The target was a DUF3168 domain-containing protein from Eubacteriales, possibly just one domain of it. Its binding site spanned strands and loops, mixing charged and polar side chains with aromatic rings.

Target sequence: MQAIIDAVSSLVQTAYPDYDIYLEEIQEGFSRPSFSVVFIQETQTDKNQRFYARNIILYVIFNAALNANNNPDKAMQYTVYENIRELFSSGFFSVGDRKIKIRQITGGPKGKEIYLGFNLDTTESRPEPSGQAELAGSMQIQFDM

The starting design was a helical minibinder of 67 residues: SKRFKKLEDMLVERANELEEELKTAPDEDIKRIFKEKDEVEDLIVRLQKMTDEEFEAFIAKNGIDLN

A model of the two together, with the target as the first chain:
Amino acid sequence: MQAIIDAVSSLVQTAYPDYDIYLEEIQEGFSRPSFSVVFIQETQTDKNQRFYARNIILYVIFNAALNANNNPDKAMQYTVYENIRELFSSGFFSVGDRKIKIRQITGGPKGKEIYLGFNLDTTESRPEPSGQAELAGSMQIQFDM
Amino acid sequence: SKRFKKLEDMLVERANELEEELKTAPDEDIKRIFKEKDEVEDLIVRLQKMTDEEFEAFIAKNGIDLN
Repeated sequence: MQAIIDAVSSLVQTAYPDYDIYLEEIQEGFSRPSFSVVFIQETQTDKNQRFYARNIILYVIFNAALNANNNPDKAMQYTVYENIRELFSSGFFSVGDRKIKIRQITGGPKGKEIYLGFNLDTTESRPEPSGQAELAGSMQIQFDM
Repeated sequence: SKRFKKLEDMLVERANELEEELKTAPDEDIKRIFKEKDEVEDLIVRLQKMTDEEFEAFIAKNGIDLN
């Protein structure tokens, strides 16, 4: 999970290197403009004996600067929203040597912020049992590897 | 049975090959590889739910050679 959050945060930071990124939804005491990257939920589902699926919901929230009337700059909100959406428009991103599939991007304004919601899919292999386990003492000729 | 196990192992190996391809594939191929991998994994799930009769009918219908 942390690696996925870090990868998303790094991509956002590449586009907006001067904006702070918070790893939780923060209600007060944060800078503007800024981002929050928020883990929402994970669901694990067995596909079969060999594989299981992980589905992850993650938000990227843009906290635009507020004007004198304490309202966000809507043009900036929409510009940043489109730029962040475009960063992920290929439908995947890298986490280390792996590719994470983006099933869906949702989003829109909420309160004084604008949100992008990411629905992410990955498939994980079950831990491989040691091949040496099949060499139990009944097989005298085989070498332990 | 042996034929089921053989097909399952082939499909698992294929899924692992596709995962390995994802590590170095050009961006233009990633969606296609994900789609192929999903299809392989879904087939494994489907096969595990088949009766022996359904499995042999599937093999025959698709011309799959497990000999």

At the outset, the binder's first helix lay against the target's Arg50 and Phe51 and reached toward Asp97, Arg98 and Lys99. Its second helix ran from the target's Phe92 past Lys101 and Thr123 to Lys47 and Asn48. All structures and binding effects here were predicted by computer, not measured in a laboratory. Each design was compared with its parent, the best design up to that point.

## Design 1: E8D

E8D, in the first helix, increased predicted affinity. The binder's Glu8 had formed a salt bridge with the target's Arg50, whereas Asp8, one carbon shorter, hydrogen-bonded to the target's Asn48. The binder's Lys5 also no longer sat near Arg50, and Asn16 and Ile44 gained packing on the target's Phe51 and Lys47, respectively. Less repulsion and a closer fit may have outweighed the lost salt bridge. This design became the parent.

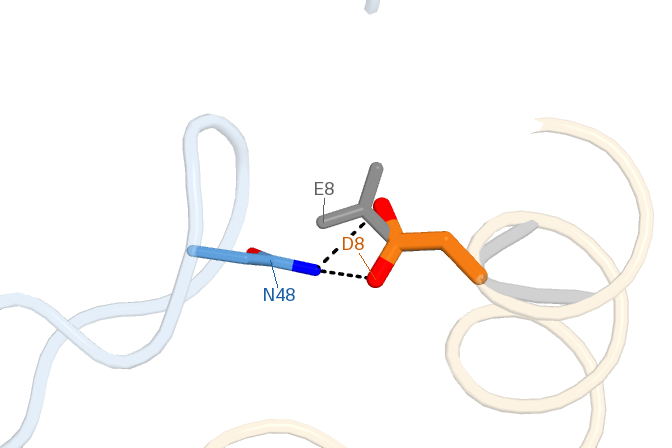
E8D beside the target's Asn48, with the old binder laid onto the new pose, the old side chain gray, the new one orange and the target's residues blue. In every panel, a dashed line is a polar contact in that particular model; some don't hold up in repeat predictions, and the text doesn't count them.

## Design 2: V12S

With V12S, also in the first helix, the design scored above its parent. Valine had packed against the target's Arg50 and Phe51. Serine kept that packing and added a hydrogen bond to the target's Asn48, suggesting that a small hydroxyl suited this partly polar spot. Next door, the binder's Glu13 gained a salt bridge with Arg50, although it also neared the target's like-charged Glu128. Ser12 was carried forward.

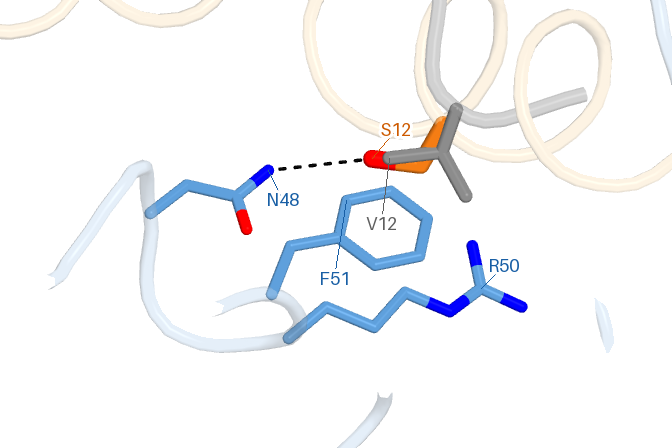
V12S with the target's Asn48, Arg50 and Phe51.

## Design 3: K31Q

K31Q, in the second helix, left predicted affinity about the same. Lysine had only grazed the target's Ser90, while glutamine hydrogen-bonded to its backbone. A hydrogen bond at an interface edge competes with water, which may be why this one added so little. The parent stayed.

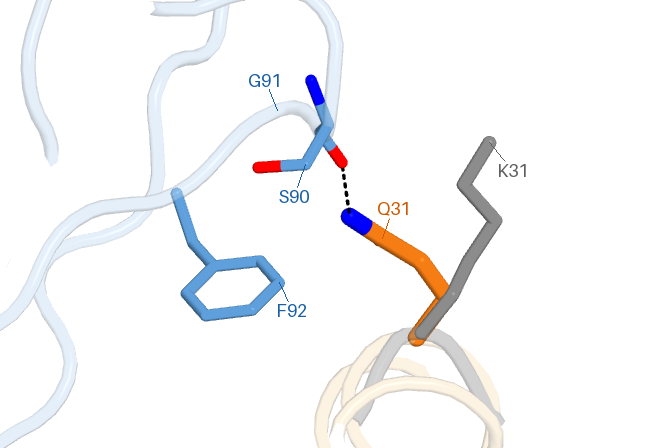
K31Q near the target's Ser90, Gly91 and Phe92.

## Design 4: E41Y

Substituting E41Y in the second helix decreased predicted affinity sharply. Glutamate had packed on the target's Lys47 and Thr123, forming a salt bridge with the first and a hydrogen bond with the second. Tyrosine touched both and reached the target's Phe51, but made neither polar interaction, and the binder's Ile44 lost its own contact with Phe51. The ring's bulk was apparently a poor exchange for the carboxylate, so Glu41 remained.

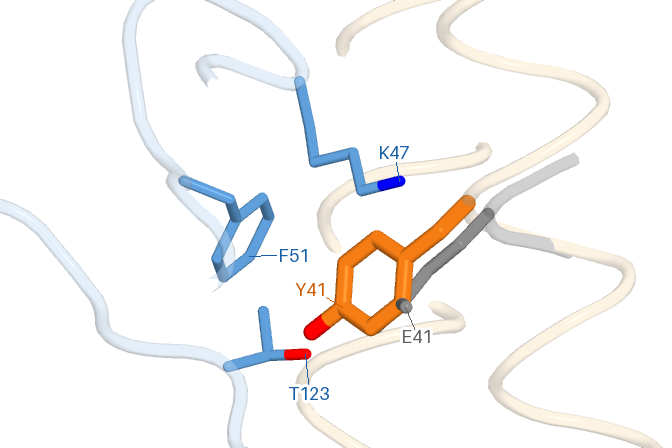
E41Y among the target's Lys47, Phe51 and Thr123, with the old binder laid onto the new pose.

## Design 5: E17Q, R46H and N62D

Together, E17Q, R46H and N62D, one in each helix, scored level with the parent. The binder's Glu17 had brushed the target's Leu135, and Arg46 its Asp144 and Met145; neither replacement held a steady contact. The binder's Asn62 had packed on the target's Phe143 and Asp144 and bonded to the latter's backbone, whereas Asp62 merely skimmed Met145. These contacts with the target's C-terminal tail seemed to matter little, though opposing effects could have cancelled. None of the three was kept.

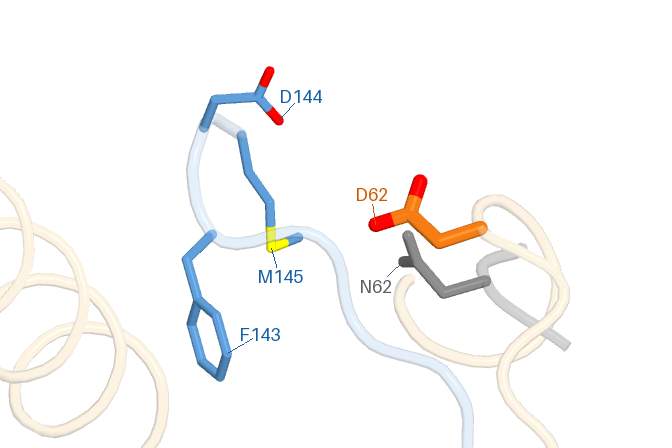
N62D beside the target's Phe143, Asp144 and Met145.

## Design 6: A15L, E19Q and K37R

Predicted affinity increased when A15L and E19Q in the first helix were combined with K37R in the second. Leu15 packed on the target's Phe51 as alanine had, but offered more nonpolar surface. Glu19 had made a salt bridge with the target's Arg98; Gln19 instead packed on the target's Thr123 and hydrogen-bonded to its backbone. Arg37 also settled against Thr123, which lysine had hardly reached.

Elsewhere, the binder's Phe34 gained packing on the target's Phe92, and its Lys23 traded a salt bridge with the target's Asp97 for a backbone hydrogen bond to Lys99. A snugger fit around Phe51 and Thr123 was a plausible explanation, but this design could not divide the credit among its substitutions. All three passed into the new parent.

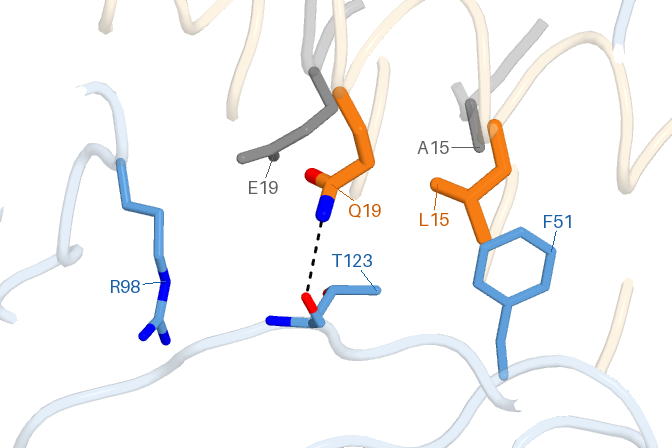
A15L and E19Q with the target's Phe51, Arg98 and Thr123.

## Design 7: Q19S

The Q19S design scored below the parent. Glutamine had packed on the target's Thr123 and bonded to its backbone, while serine made no steady contact. Serine can form hydrogen bonds too, but it was probably too short to cross this gap. Gln19 was retained.

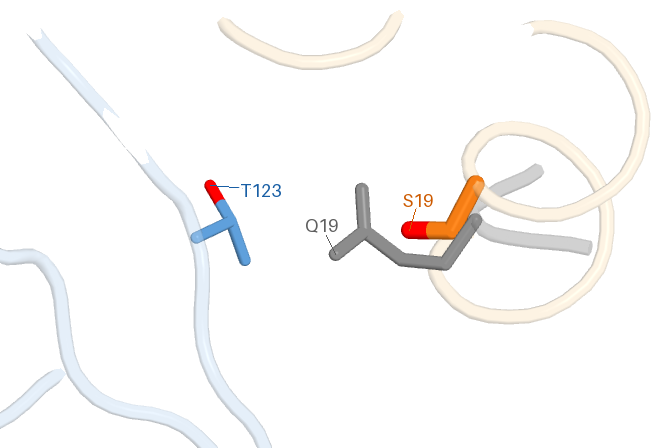
Q19S and the target's Thr123.

## Design 8: I30Q

I30Q, in the second helix, decreased predicted affinity. Both side chains packed on the target's Phe92 and Lys99, so the contacts alone did not explain the drop. An aromatic ring and the carbon stem of a lysine form a greasy surface, which probably suited isoleucine better than a polar amide. The parent kept Ile30.

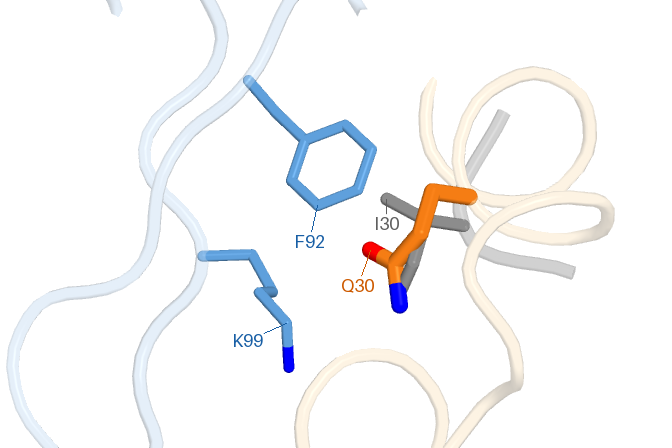
I30Q against the target's Phe92 and Lys99.

## Design 9: E17V

Predicted affinity was essentially unchanged by E17V. In this parent, the first helix's Glu17 rested on the target's Ser138, and the shorter valine had no lasting contact. That touch on a loop appeared dispensable, but losing it brought no benefit, and the substitution was dropped.

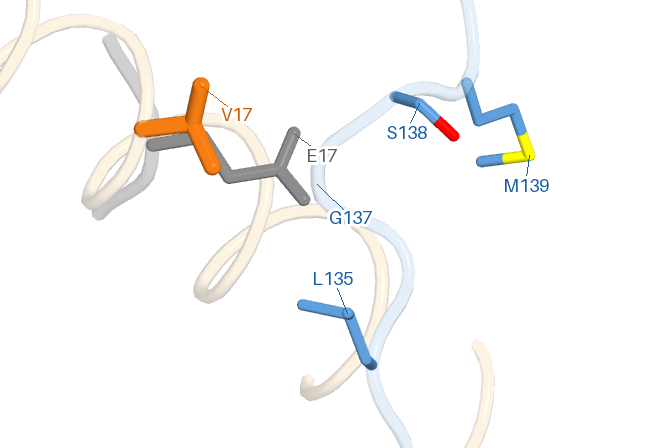
E17V near the target's Leu135, Gly137, Ser138 and Met139.

## Design 10: Q19Y

With Q19Y, the design scored far below the parent. Tyrosine preserved glutamine's packing and backbone hydrogen bond at the target's Thr123, and even added a further hydrogen bond to it. Its neighbours shifted, however. The binder's Arg37 left Thr123 for a salt bridge with the target's Asp121, close to the like-charged Lys101. The binder's Phe34 lost the target's Phe92, and its Lys23 exchanged the backbone bond to Lys99 for a salt bridge with Asp97.

The large ring may have disturbed the surrounding fit at a cost greater than its own gains. Gln19 stayed.

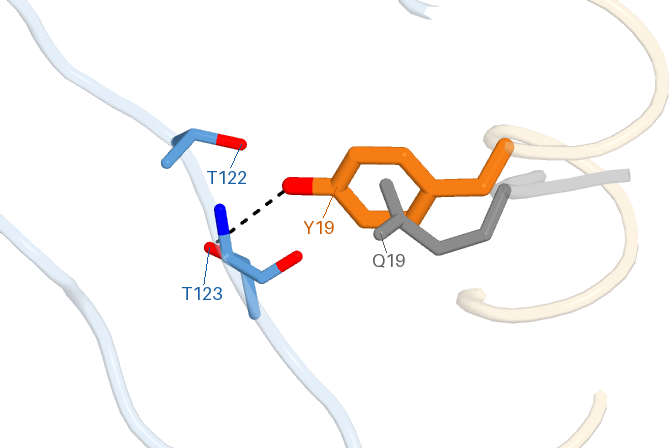
Q19Y beside the target's Thr122 and Thr123.

## Design 11: D9H, I30K and F34L

The combination of D9H, I30K and F34L decreased predicted affinity greatly. The complex could not be modelled with confidence, so the new contacts were unknown. In the parent, Asp9 in the first helix had no steady partner, while Ile30 and Phe34 in the second covered the target's Phe92 and Lys99, with Phe34 also reaching Lys101.

Putting a positive charge near those lysines and removing an aromatic ring could both have harmed this patch. That reading agreed with I30Q, but no single substitution could be blamed, and none was adopted.

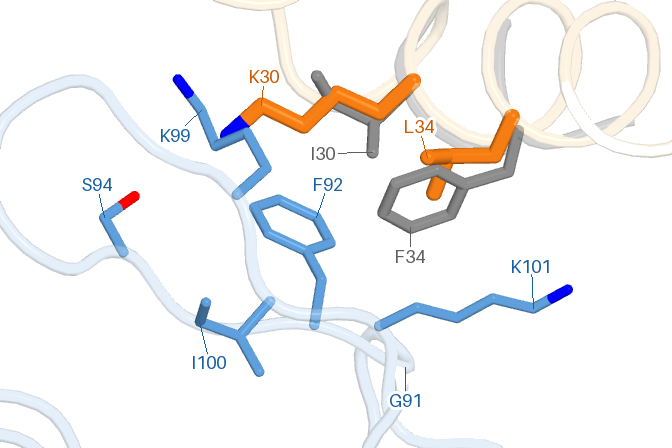
F34L and I30K near the target's Phe92, Lys99 and Lys101, with the variant laid onto the earlier design's pose.

## Design 12: M50F

M50F, in the loop after the second helix, made no appreciable difference to predicted affinity. The binder's methionine had just brushed the target's Met145, and phenylalanine found no steady partner. A hydrophobic ring offers little when it has nothing to bury against. The parent was unchanged.

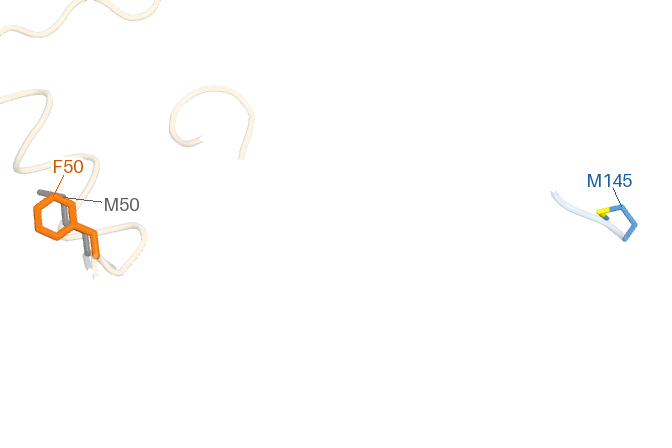
M50F near the target's Met145.

## Design 13: E17L

The E17L design scored about the same as the parent. Like valine, leucine gave up glutamate's contact with the target's Ser138 and made no steady replacement. This strengthened the inference that the binder's position 17 contributed little, whether charged or nonpolar. Glu17 remained.

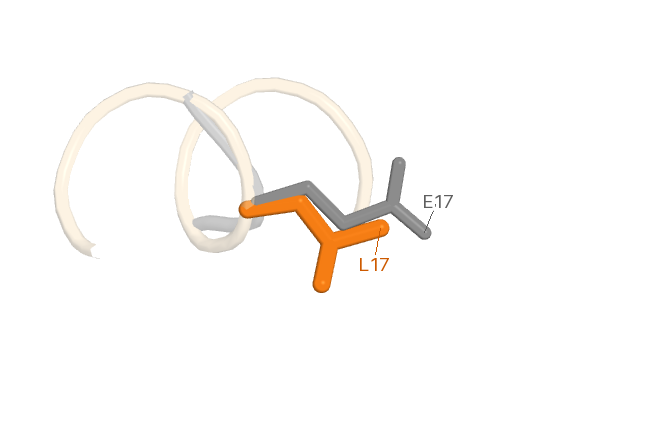
E17L, with the old binder laid onto the new pose and no target residue close enough to be drawn.

## Design 14: N16S

Predicted affinity held steady with N16S in the first helix. Asparagine had lightly touched the target's Arg50 and Phe51, and serine grazed only Phe51. There was probably little to lose by shortening so marginal a side chain. The substitution was not kept.

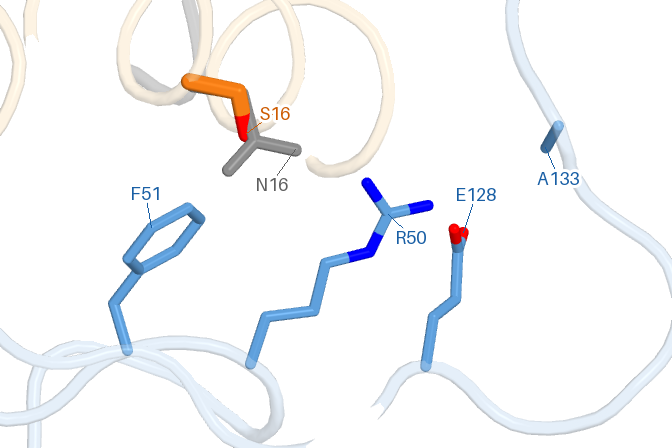
N16S with the target's Arg50, Phe51, Glu128 and Ala133.

## Design 15: E13D

E13D, in the first helix, scored on a par with the parent. Aspartate preserved the salt bridge with the target's Arg50 but lost glutamate's packing on the target's Leu135, while the binder's Asn16 gained packing on Phe51. Either acid seemed able to satisfy the arginine. Glu13 stayed in place.

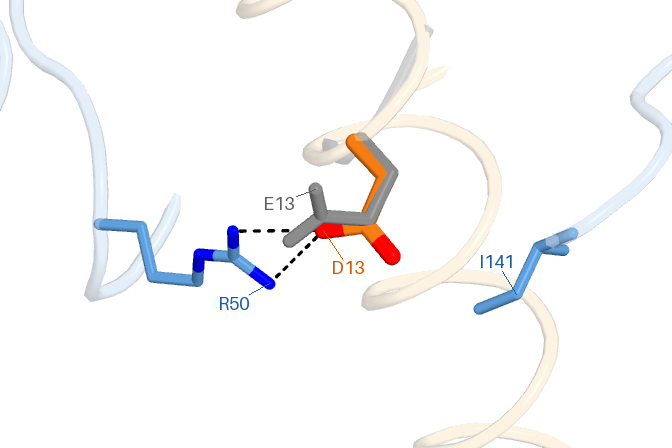
E13D with the target's Arg50 and Ile141, the old binder laid onto the new pose.

## Design 16: I64L

Making I64L in the binder's C-terminal loop left predicted affinity much as it was. Isoleucine and leucine both packed on the target's Phe143. They share size and hydrophobicity, and the contact seemed indifferent to where the chain branched. The parent was retained.

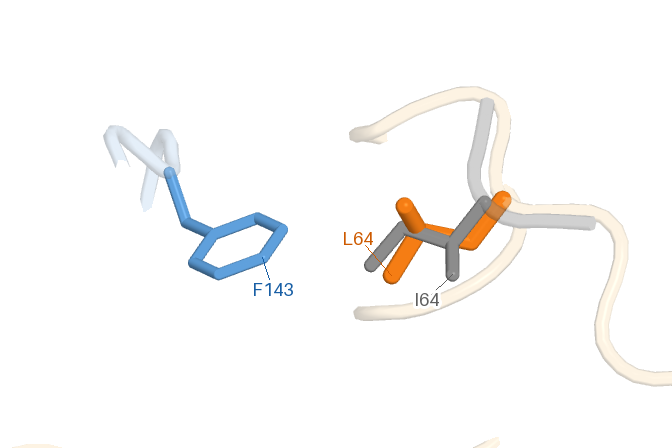
I64L against the target's Phe143.

## Design 17: E41L

A large decrease in predicted affinity followed E41L. In this parent, Glu41 packed on the target's Lys47 and Thr123 and hydrogen-bonded to Thr123. Leucine packed on the target's Lys47 and Phe51 but lost Thr123, and the binder adopted a different pose.

Leucine is much smaller than tyrosine, so bulk alone was unlikely to explain both results at this position. Both replacements removed the hydrogen bond to Thr123 and the negative charge near Lys47, suggesting that the carboxylate helped seat the second helix. Glu41 was kept.

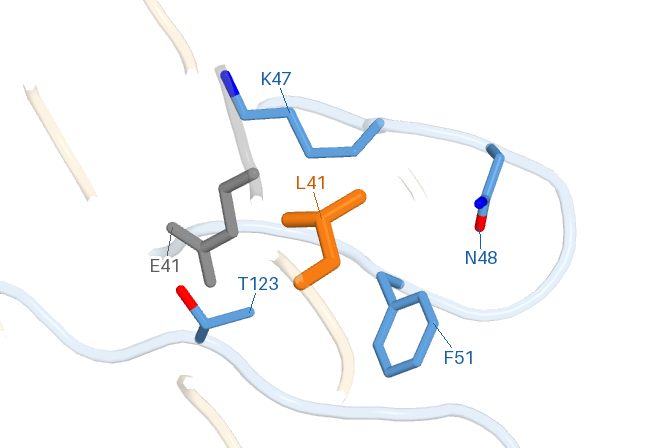
E41L among the target's Lys47, Asn48, Phe51 and Thr123.

## Design 18: R46Y

R46Y, in the second helix, scored alongside the parent. Arginine had packed on the target's Met145, and tyrosine did so too, adding a hydrogen bond to its backbone. Met145 ends the target chain shown and may be too mobile to reward such a bond. The substitution was not carried forward.

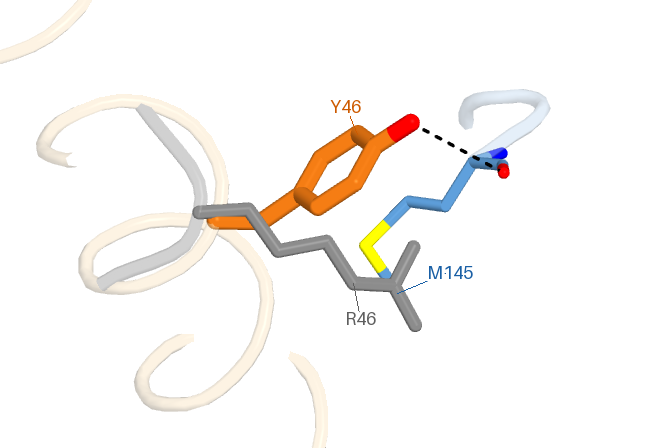
R46Y beside the target's Met145.

## The best design

Design 6 was the best overall, carrying E8D, V12S, A15L, E19Q and K37R. It scored far above the starting design, and its interface was predicted with confidence.

Final sequence: SKRFKKLDDMLSERLNELQEELKTAPDEDIKRIFKERDEVEDLIVRLQKMTDEEFEAFIAKNGIDLN

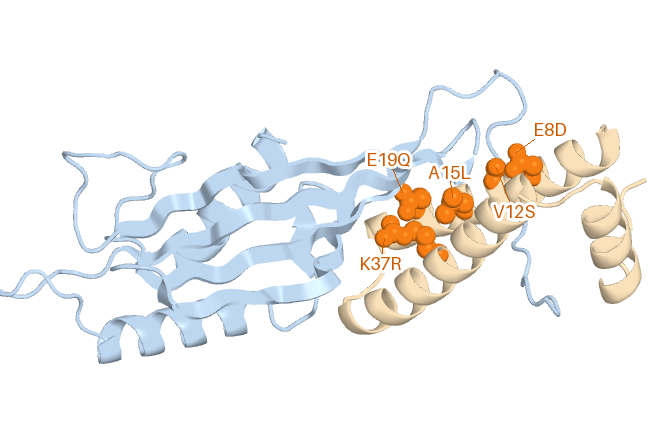
The whole final complex, with the target pale blue, the binder pale orange and the side chains that differ from the start shown as orange spheres.

## What this target wants from a binder

Near the target's Asn48, the predictions favored short polar side chains, Asp8 and Ser12, with an acid at binder position 13 facing Arg50. Around the target's Thr123, they favored Gln19, apparently long enough to reach the backbone without crowding its neighbours, and Glu41, which also lay against the target's Lys47. The binder's Leu15 on Phe51 and Arg37 on Thr123 belonged to a favorable combination but were never tested alone.

Over the target's Phe92 and Lys99, the predictions favored nonpolar cover from Ile30, probably aided by Phe34. The binder's Asp38 paired with the target's Lys101, though it was never varied. Binder positions 16, 17, 31, 46, 50, 62 and 64, mostly at the edge or along the target's tail, tolerated the substitutions tried without a predicted gain.

The predictions argued against a very short or bulky side chain at binder position 19, a polar one at 30, and replacing the carboxylate at 41 with a hydrophobic or aromatic group. An added hydrogen bond or salt bridge did not reliably raise predicted affinity, especially when the surrounding packing suffered.